Nanobody replacements at an interface with CutA

The starting design was a 112-residue nanobody (VHH) modelled against the divalent-cation tolerance protein CutA from Calditrichota. All structures and outcomes here came from computation, and none from measurement.

Target sequence: MQALLVYSTFPDEKSAREAARILLDKHLAACCTVTPGVRSLYHWQGKVENSEEILLTIKSALSCYPHLEDLLQKHHPYEVPEIIAHKIDLLSESYARWIESIVSEACP

Starting nanobody: EVQLVESGGGLVQAGGSLRLSCVASGIDLFQEMNAWYRQPPGNERDWVATITDESTSYADSVKGRFTVSRDNAKNTLYLQMNSLEPEDTATYYCWDVEYKIWGQGTLVTVSS

In silico complex, binder last:
């Protein structure tokens, strides 16, 4: 099992929690962390925007990613949402086993 | 009864290619996520590839050599396997996440 760390930003906490619930209910994520008070500065339409956002941090597995991304896009309030991922190169063995025990229902 | 049936396995020399098929019967399948897994002789079942309507993903060991696809109108999942290596020898299984079912598998043997 290749563990995966996925990030996505949301305009409000309610939409972030709803996306998290969908992923958790389908066993496509073992853990979703909702971090409020994040400030994003980015290029948009020729200028730098400054927005307060919510960060959703997701612990899952590479085998889940296509389905996870599909659901995030379908249930995301943004038309072009930030969805990016890192392979987790190093994590504790017990935490890796825990992630696998959760996501194996959807991604055996 | 809902079933998945894999086919297309066989004996092939290293460097060769095979195309596996997985046909769903009983109802319409392949609406969400489908995957290919493989079980090498005497080993545990390993993930190979995953497909949804929007994207695909591959295990590092097969990336660039294998391509997963599906035809929802034919209820069929495919795995195109190119540049086969002896380490690819395994029984290949298809998986459907919605019904949580496996096929019976198709054996692929890659000789040196």
């Amino acid at each position: 099992m290749q563990a995966l760390l996925v990030y996505s930003t949301f305009p409000d906490e309610k939409s972030a929690r709803e996306a998290a619930r969908i992923l958790l209910d389908k066993h496509l994520a073992a853990c979703c962390t909702v971090t409020p008070g994040v400030r994003s500065l980015y290029h948009w339409q020729g200028k730098v925007e400054n927005s307060e956002e919510i960060l959703l941090t997701i612990k899952s597995a590479l085998s889940c990613y296509p389905h996870l991304e599909d659901l995030l896009q379908k249930h995301h309030p943004y038309e072009v949402p930030e969805i990016i991922a890192h392979k987790i190169d190093l994590l504790s063995e017990s935490y890796a086993r825990w992630i696998e025990s959760i996501v194996s229902e959807a991604c055996p | 009864e809902v079933q998945l049936v894999e086919s297309g396995g066989g004996l092939v020399q290293a460097g060769g290619s095979l195309r596996l098929s997985c046909v769903a019967s009983g109802i319409d399948l392949f609406q969400e996520m489908n995957a290919w897994y493989r079980q090498p002789p005497g080993n545990e079942r390993d993930w190979v590839a995953t497909i949804t309507d929007e994207s695909t993903s591959y295990a590092d060991s097969v990336k660039g050599r294998f391509t997963v696809s599906r035809d929802n109108a034919k209820n069929t999942l495919y795995l195109q396997m190119n540049s086969l290596e002896p380490e690819d020898t395994a029984t290949y299984y298809c998986w459907d996440v919605e019904y949580k079912i496996w096929g019976q598998g198709t054996l692929v043997t890659v000789s040196s």

Residues are numbered sequentially along each chain, not by an antibody scheme. The nanobody sat across a helical surface of CutA and its C-terminal tail. In CDR1, E32 formed a salt bridge with target K26 and a hydrogen bond to target H67, and both E32 and M33 lay against that histidine. In CDR2, T50, T52 and S57 gathered around target P66, with T52 also touching target H67, while E54 rested against the like-charged target D70.

Framework W47 covered target L62 and S63, and framework D60 paired with target K87. The tail's last residue, P108, met binder Y37, W95 and W102. In CDR3, W95 hydrogen-bonded to the backbone of target A106, V97 touched the same alanine, and K100 formed a salt bridge with target E105. Each mutant was compared with its parent, the best design up to that point.

1. The double replacement E32K and V97Y was strongly disfavored by the calculation. In the parent, E32 in CDR1 engaged target K26 and H67, and V97 in CDR3 touched target A106. The mutant could not be placed reliably on CutA, leaving no new contacts to inspect. A lysine facing target K26 may have turned attraction into repulsion, and tyrosine may have been too bulky, but the effects could not be separated. The starting design remained the parent.

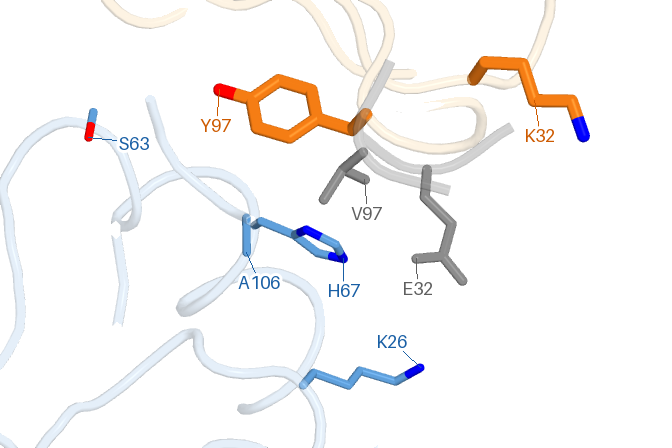
E32K and V97Y near target K26, S63, H67 and A106, with old side chains in gray, new ones in orange and target residues in blue. Only one of the repeated predictions is pictured each time, with dashes for its possible hydrogen bonds; the text follows the consensus of the predictions, so the two can differ.

2. S57I, in CDR2, came out ahead in the prediction. Serine had touched only target P66, whereas isoleucine reached L62 as well. Both target residues are nonpolar, so a larger hydrocarbon side chain probably covered them better. Elsewhere, binder M33 picked up target C107, binder T52 gained a hydrogen bond to target D70, and the charge of binder E54 no longer lay close to that aspartate. S57I was carried forward.

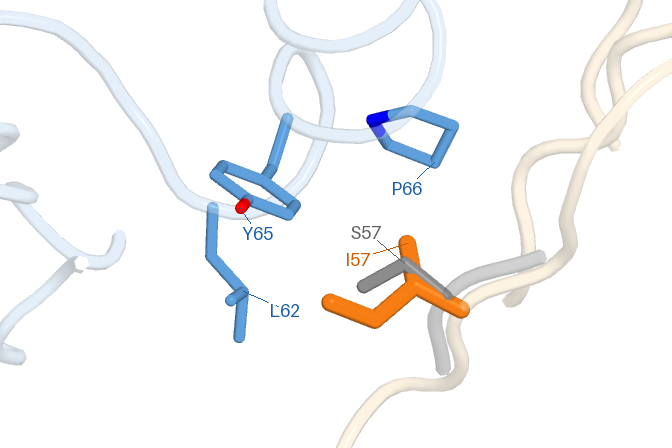
S57I beside target L62, Y65 and P66.

3. M33A was predicted to boost binding. The CDR1 methionine had contacted target H67 and C107, and alanine kept only H67. Binder V97 now reached H67 too, while binder K100 lost its salt bridge with target E105. These contacts did not clearly explain the gain, though a shorter side chain may have let the loops settle more comfortably around the histidine. M33A joined S57I in the parent.

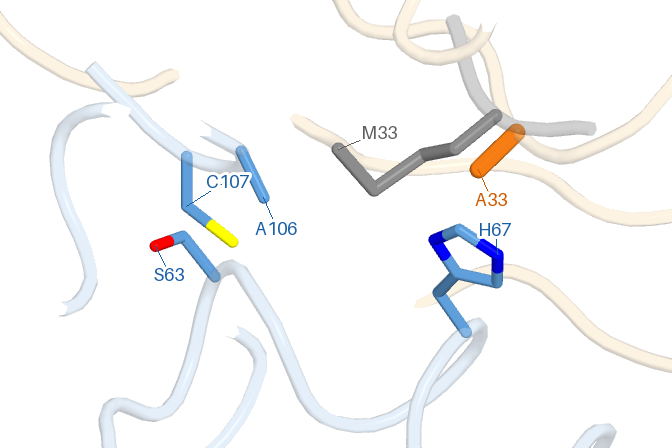
M33A with target S63, H67, A106 and C107.

4. V97A left predicted binding about the same. Valine had rested against target H67 and A106, while alanine only grazed H67. Meanwhile, binder S55 gained a hydrogen bond to target E69, and binder K100 recovered its salt bridge with target E105. Either these gains offset the lost packing or the valine had contributed little. The replacement was not adopted in this round.

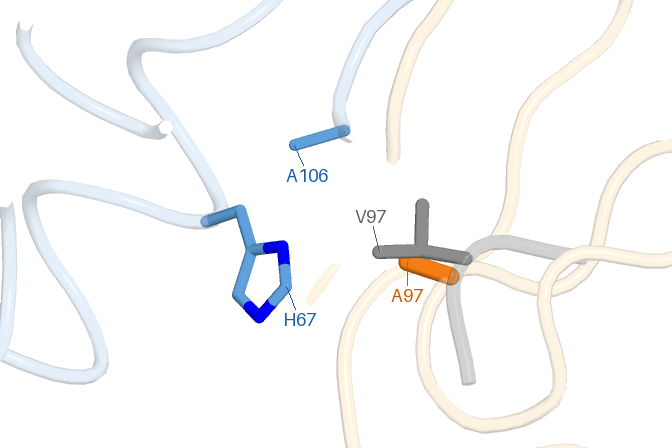
V97A next to target H67 and A106.

5. The K100I mutant was predicted to bind much more weakly. In the parent, this CDR3 lysine lay against target E105, although without a salt bridge. Isoleucine made no consistent contact with CutA. A long, positively charged side chain probably suited the acidic neighbor even without close pairing, and the branched hydrocarbon offered neither that reach nor that charge. K100 was retained.

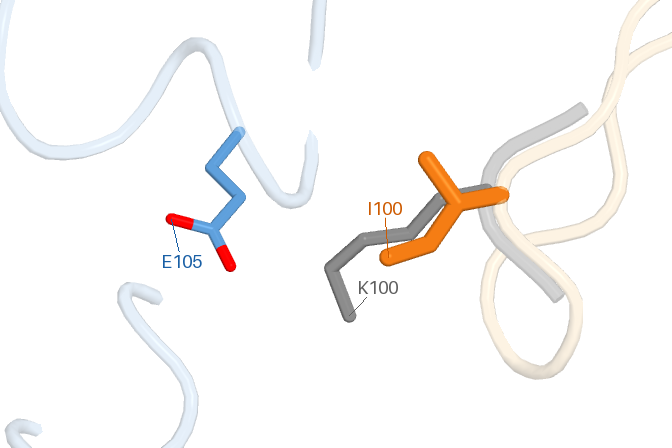
K100I opposite target E105.

6. Together, E54V and V97A were favored by the calculation. E54 in CDR2 had only brushed target D70, whereas valine packed against both E69 and D70. At position 97, the contacts with target H67 and A106 became marginal. Binder T52 gained a hydrogen bond to the backbone of target P66, binder S55 bonded to target E69, and binder K100 paired with target E105 again. Because V97A alone had been neutral on the same parent, the gain probably came from E54V, by itself or in concert with the alanine. Valine could plausibly lie along the acidic side chains without bringing another negative charge. Both replacements were carried forward.

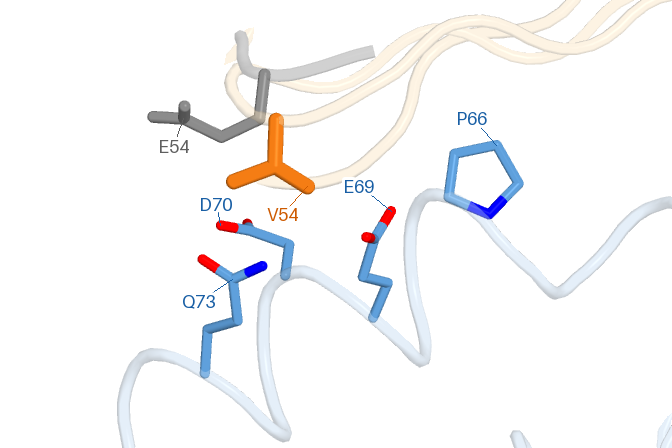
E54V among target P66, E69, D70 and Q73.

7. E32I was expected to hurt binding severely. Isoleucine still touched target H67, but the glutamate's hydrogen bond to that residue and its salt bridge with target K26 were gone. Binder T52 also lost its packing against target D70. Nonpolar contact alone seemed a poor substitute for the carboxylate, a reading consistent with the earlier mutant containing E32K. The parent kept E32.

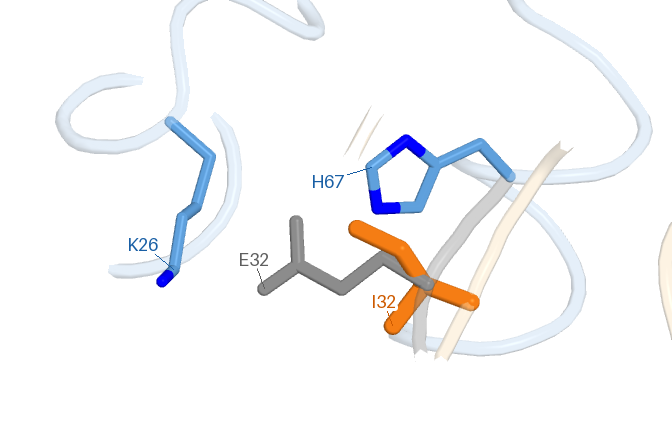
E32I facing target K26 and H67.

8. With W95Y, the design came out behind in the prediction. Tyrosine preserved the CDR3 contact with target P108 but lost the hydrogen bond to the backbone of target A106. Either aromatic ring can lie against a proline, so the likely difference was geometry: tryptophan's ring NH could reach the backbone carbonyl, and tyrosine's hydroxyl apparently could not. W95 stayed.

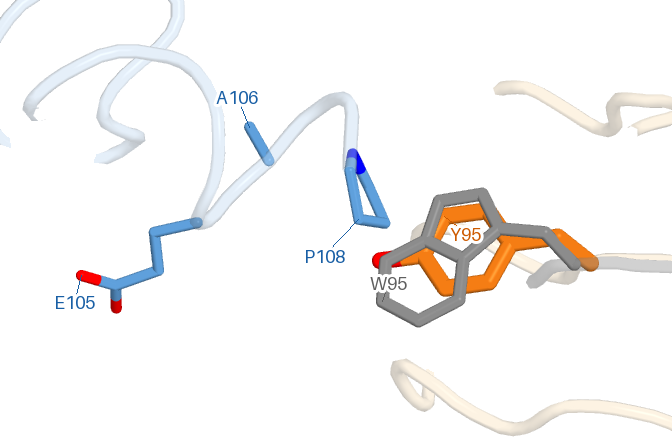
W95Y alongside target E105, A106 and P108.

9. I57S, a return to the starting residue, was predicted to diminish binding. In this parent, isoleucine spanned target L62, Y65 and P66, and serine reached only P66. No other contacts changed, which strengthened the inference that covering this hydrophobic patch was useful in itself. I57 was kept.

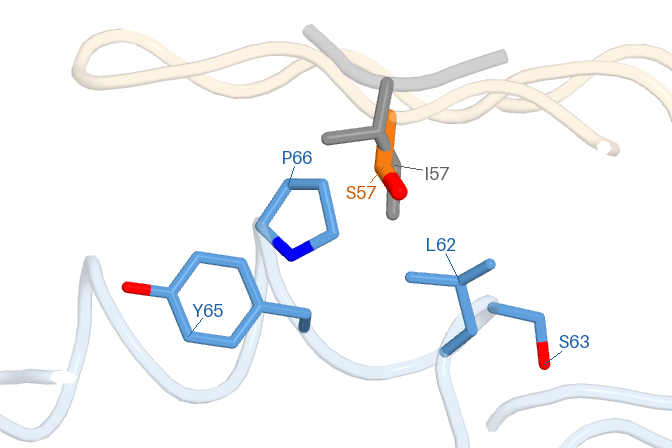
I57S with target L62, S63, Y65 and P66.

10. The mutant carrying A33G and V54T fell far behind in the prediction. Glycine scarcely reached target H67, which alanine had rested against, and neighboring binder E32 lost its packing there too. Threonine kept contact with target D70 and exchanged valine's packing against E69 for a hydrogen bond, while binder S55 lost its own bond to E69. Glycine may have loosened CDR1, and threonine may have merely displaced an existing hydrogen bond. Neither was tested alone, so the loss could not be assigned, and both were dropped.

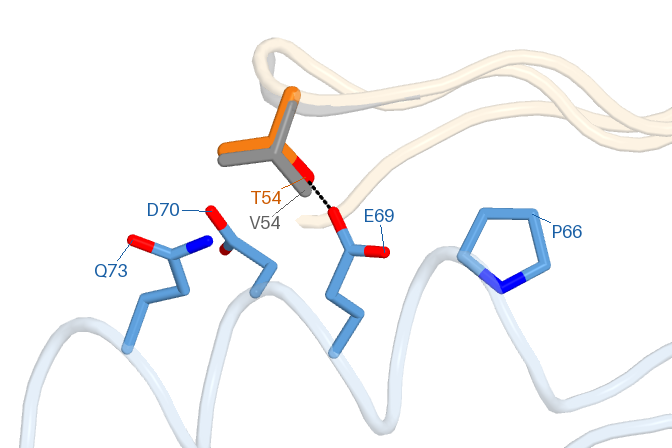
V54T near target P66, E69, D70 and Q73.

11. The calculation strongly disfavored T50W. In the parent, this CDR2 threonine hydrogen-bonded to the backbone of target S63 and touched P66; tryptophan kept only the proline contact. Binder T52 lost its bond to the target P66 backbone and its contact with H67, and binder V54 came away from target E69. New contacts from binder D53, A97 and K100 to target K74, H67 and A106, respectively, did not compensate, although the first was a salt bridge. The large ring probably pushed CDR2 out of its close fit. T50 was retained.

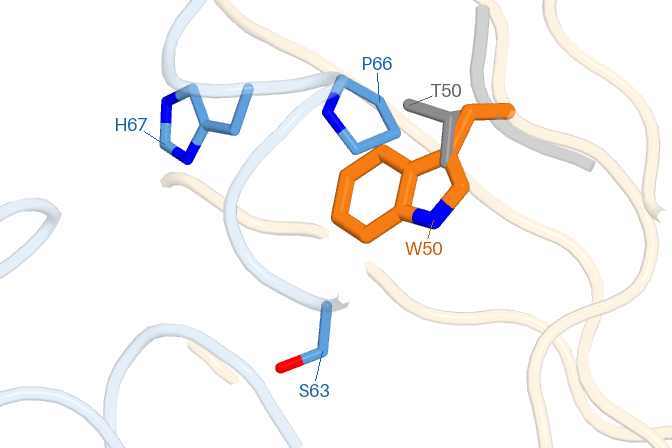
T50W with target S63, P66 and H67, the old binder superimposed on the new pose.

12. A33E was predicted to weaken binding greatly. Alanine had sat against target H67, but the mutant gave no dependable binding arrangement, so its contacts could not be read. Glutamate may have crowded the site or placed an unwelcome charge beside binder E32. Crowding would fit the earlier preference for alanine over methionine. The parent was unchanged.

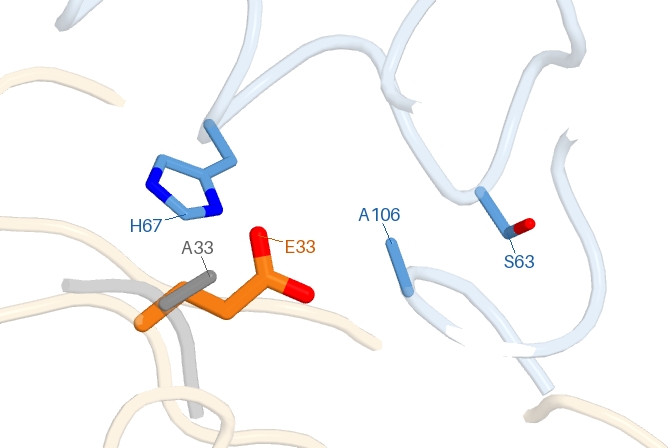
A33E in the vicinity of target S63, H67 and A106.

13. A97P was disfavored by the calculation. Alanine had made only glancing contact with target H67 and A106, and proline pressed more fully against H67. Over in CDR2, however, binder T52 lost both its contact with that histidine and its hydrogen bond to the target P66 backbone. Proline's rigid ring may have altered CDR3 enough to shift how the nanobody sat. A97 remained in the parent.

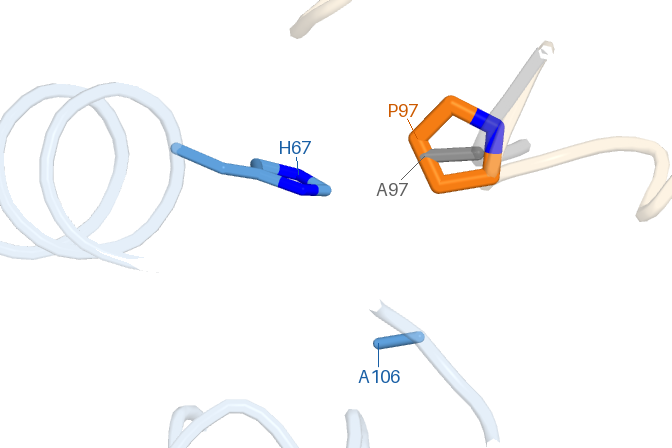
A97P beside target H67 and A106.

14. For T52E, the prediction was much weaker binding. Threonine had hydrogen-bonded to the backbone of target P66 and touched P66, H67 and D70. Glutamate still touched P66 and D70, but lost the bond and brought its negative charge close to D70. Binder D53 also approached that aspartate, and binder S55 lost its bond to target E69. The likely problems were charge repulsion and a carboxylate's inability to donate the hydrogen bond that a hydroxyl had supplied. The replacement was discarded.

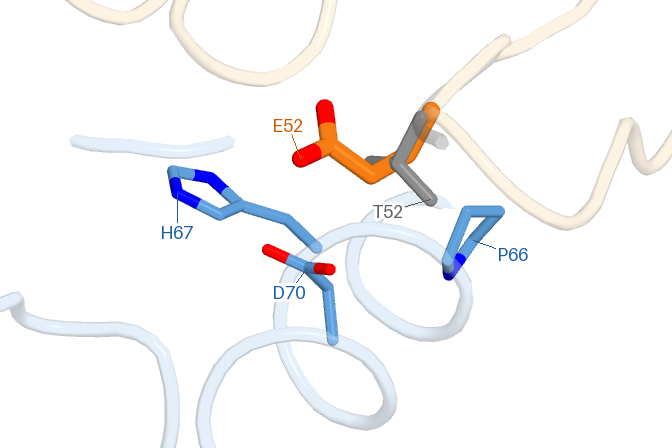
T52E against target P66, H67 and D70.

15. T50Y came out far behind the parent in the calculation. Like tryptophan, tyrosine kept contact with target P66 and gave up the hydrogen bond to the S63 backbone. Binder T52 again lost its bond to target P66 and its contact with H67, and binder S55 no longer bonded to target E69. The similar disruption from both aromatics suggested that this position had little spare room, and that a hydroxyl at the end of a ring could not stand in for threonine's. T50 stayed.

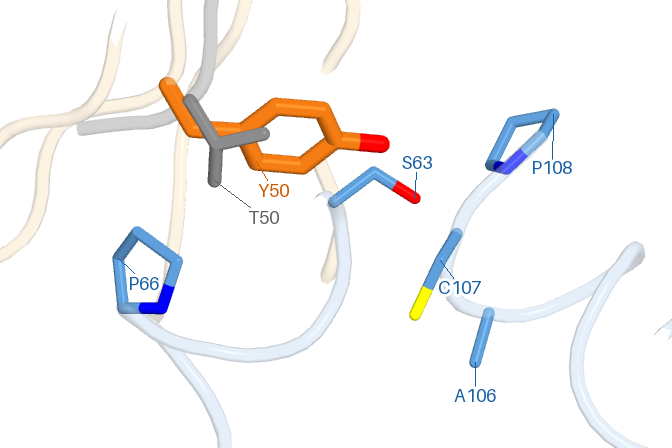
T50Y with target S63, P66, A106, C107 and P108.

16. The T52S mutant was predicted to bind more tightly. Serine kept the hydrogen bond to the target P66 backbone and the packing against P66 and D70, while giving up contact with H67. Binder D53 gained a salt bridge with target K74, although it also came near the like-charged target D70. Removing the methyl group while keeping the hydroxyl may have let CDR2 adjust without losing its anchor. T52S was carried forward.

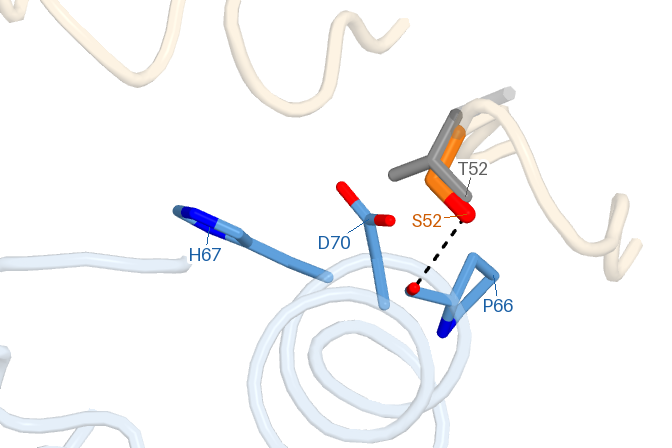
T52S next to target P66, H67 and D70.

That last mutant was the best design overall. It carried M33A, T52S, E54V, S57I and V97A, had a confidently modelled interface, and came out far ahead of the starting nanobody in the prediction.

Final nanobody: EVQLVESGGGLVQAGGSLRLSCVASGIDLFQEANAWYRQPPGNERDWVATISDVSTIYADSVKGRFTVSRDNAKNTLYLQMNSLEPEDTATYYCWDAEYKIWGQGTLVTVSS

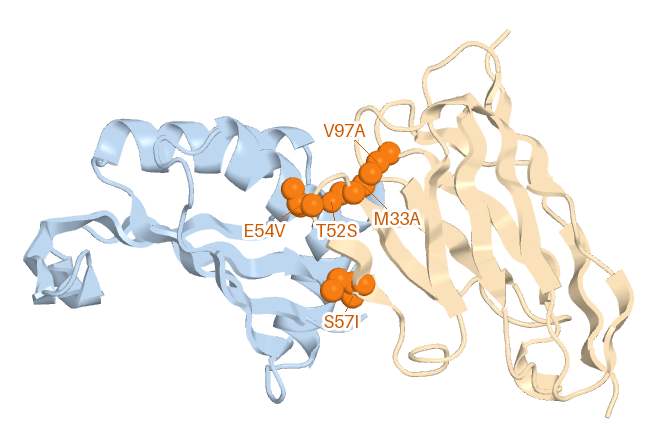
The whole final complex, with CutA in pale blue, the nanobody in pale orange and side chains that differ from the start as orange spheres.

Against this face of CutA, the predictions favored a CDR2 fitted closely around target P66. Small hydroxyl side chains, threonine at binder position 50 and serine at 52, bonded to the target backbone at S63 and P66. Branched nonpolar residues flanked them, with isoleucine at 57 over target L62, Y65 and P66, and valine at 54 along target E69, D70 and Q73. Beside target H67, alanine was the preferred residue tried at binder position 33, and it sufficed at 97.

The predictions also favored matched charges, with binder E32 facing target K26 and H67 and binder K100 facing target E105. At the tail, tryptophan at binder position 95 supplied both a ring for target P108 and a hydrogen bond to A106. Binder Y37, W47, D53, S55, D60 and W102 completed the modelled interface but were never varied, so their importance remained untested.

The changes to avoid, by the same predictions, were bulky aromatics at 50, glutamate at 33 or 52, serine at 57, tyrosine at 95, proline at 97, loss of the charge at 32 or 100, and the combination of glycine at 33 with threonine at 54. New contacts did not rescue any mutant that gave up a hydrogen bond to the target backbone.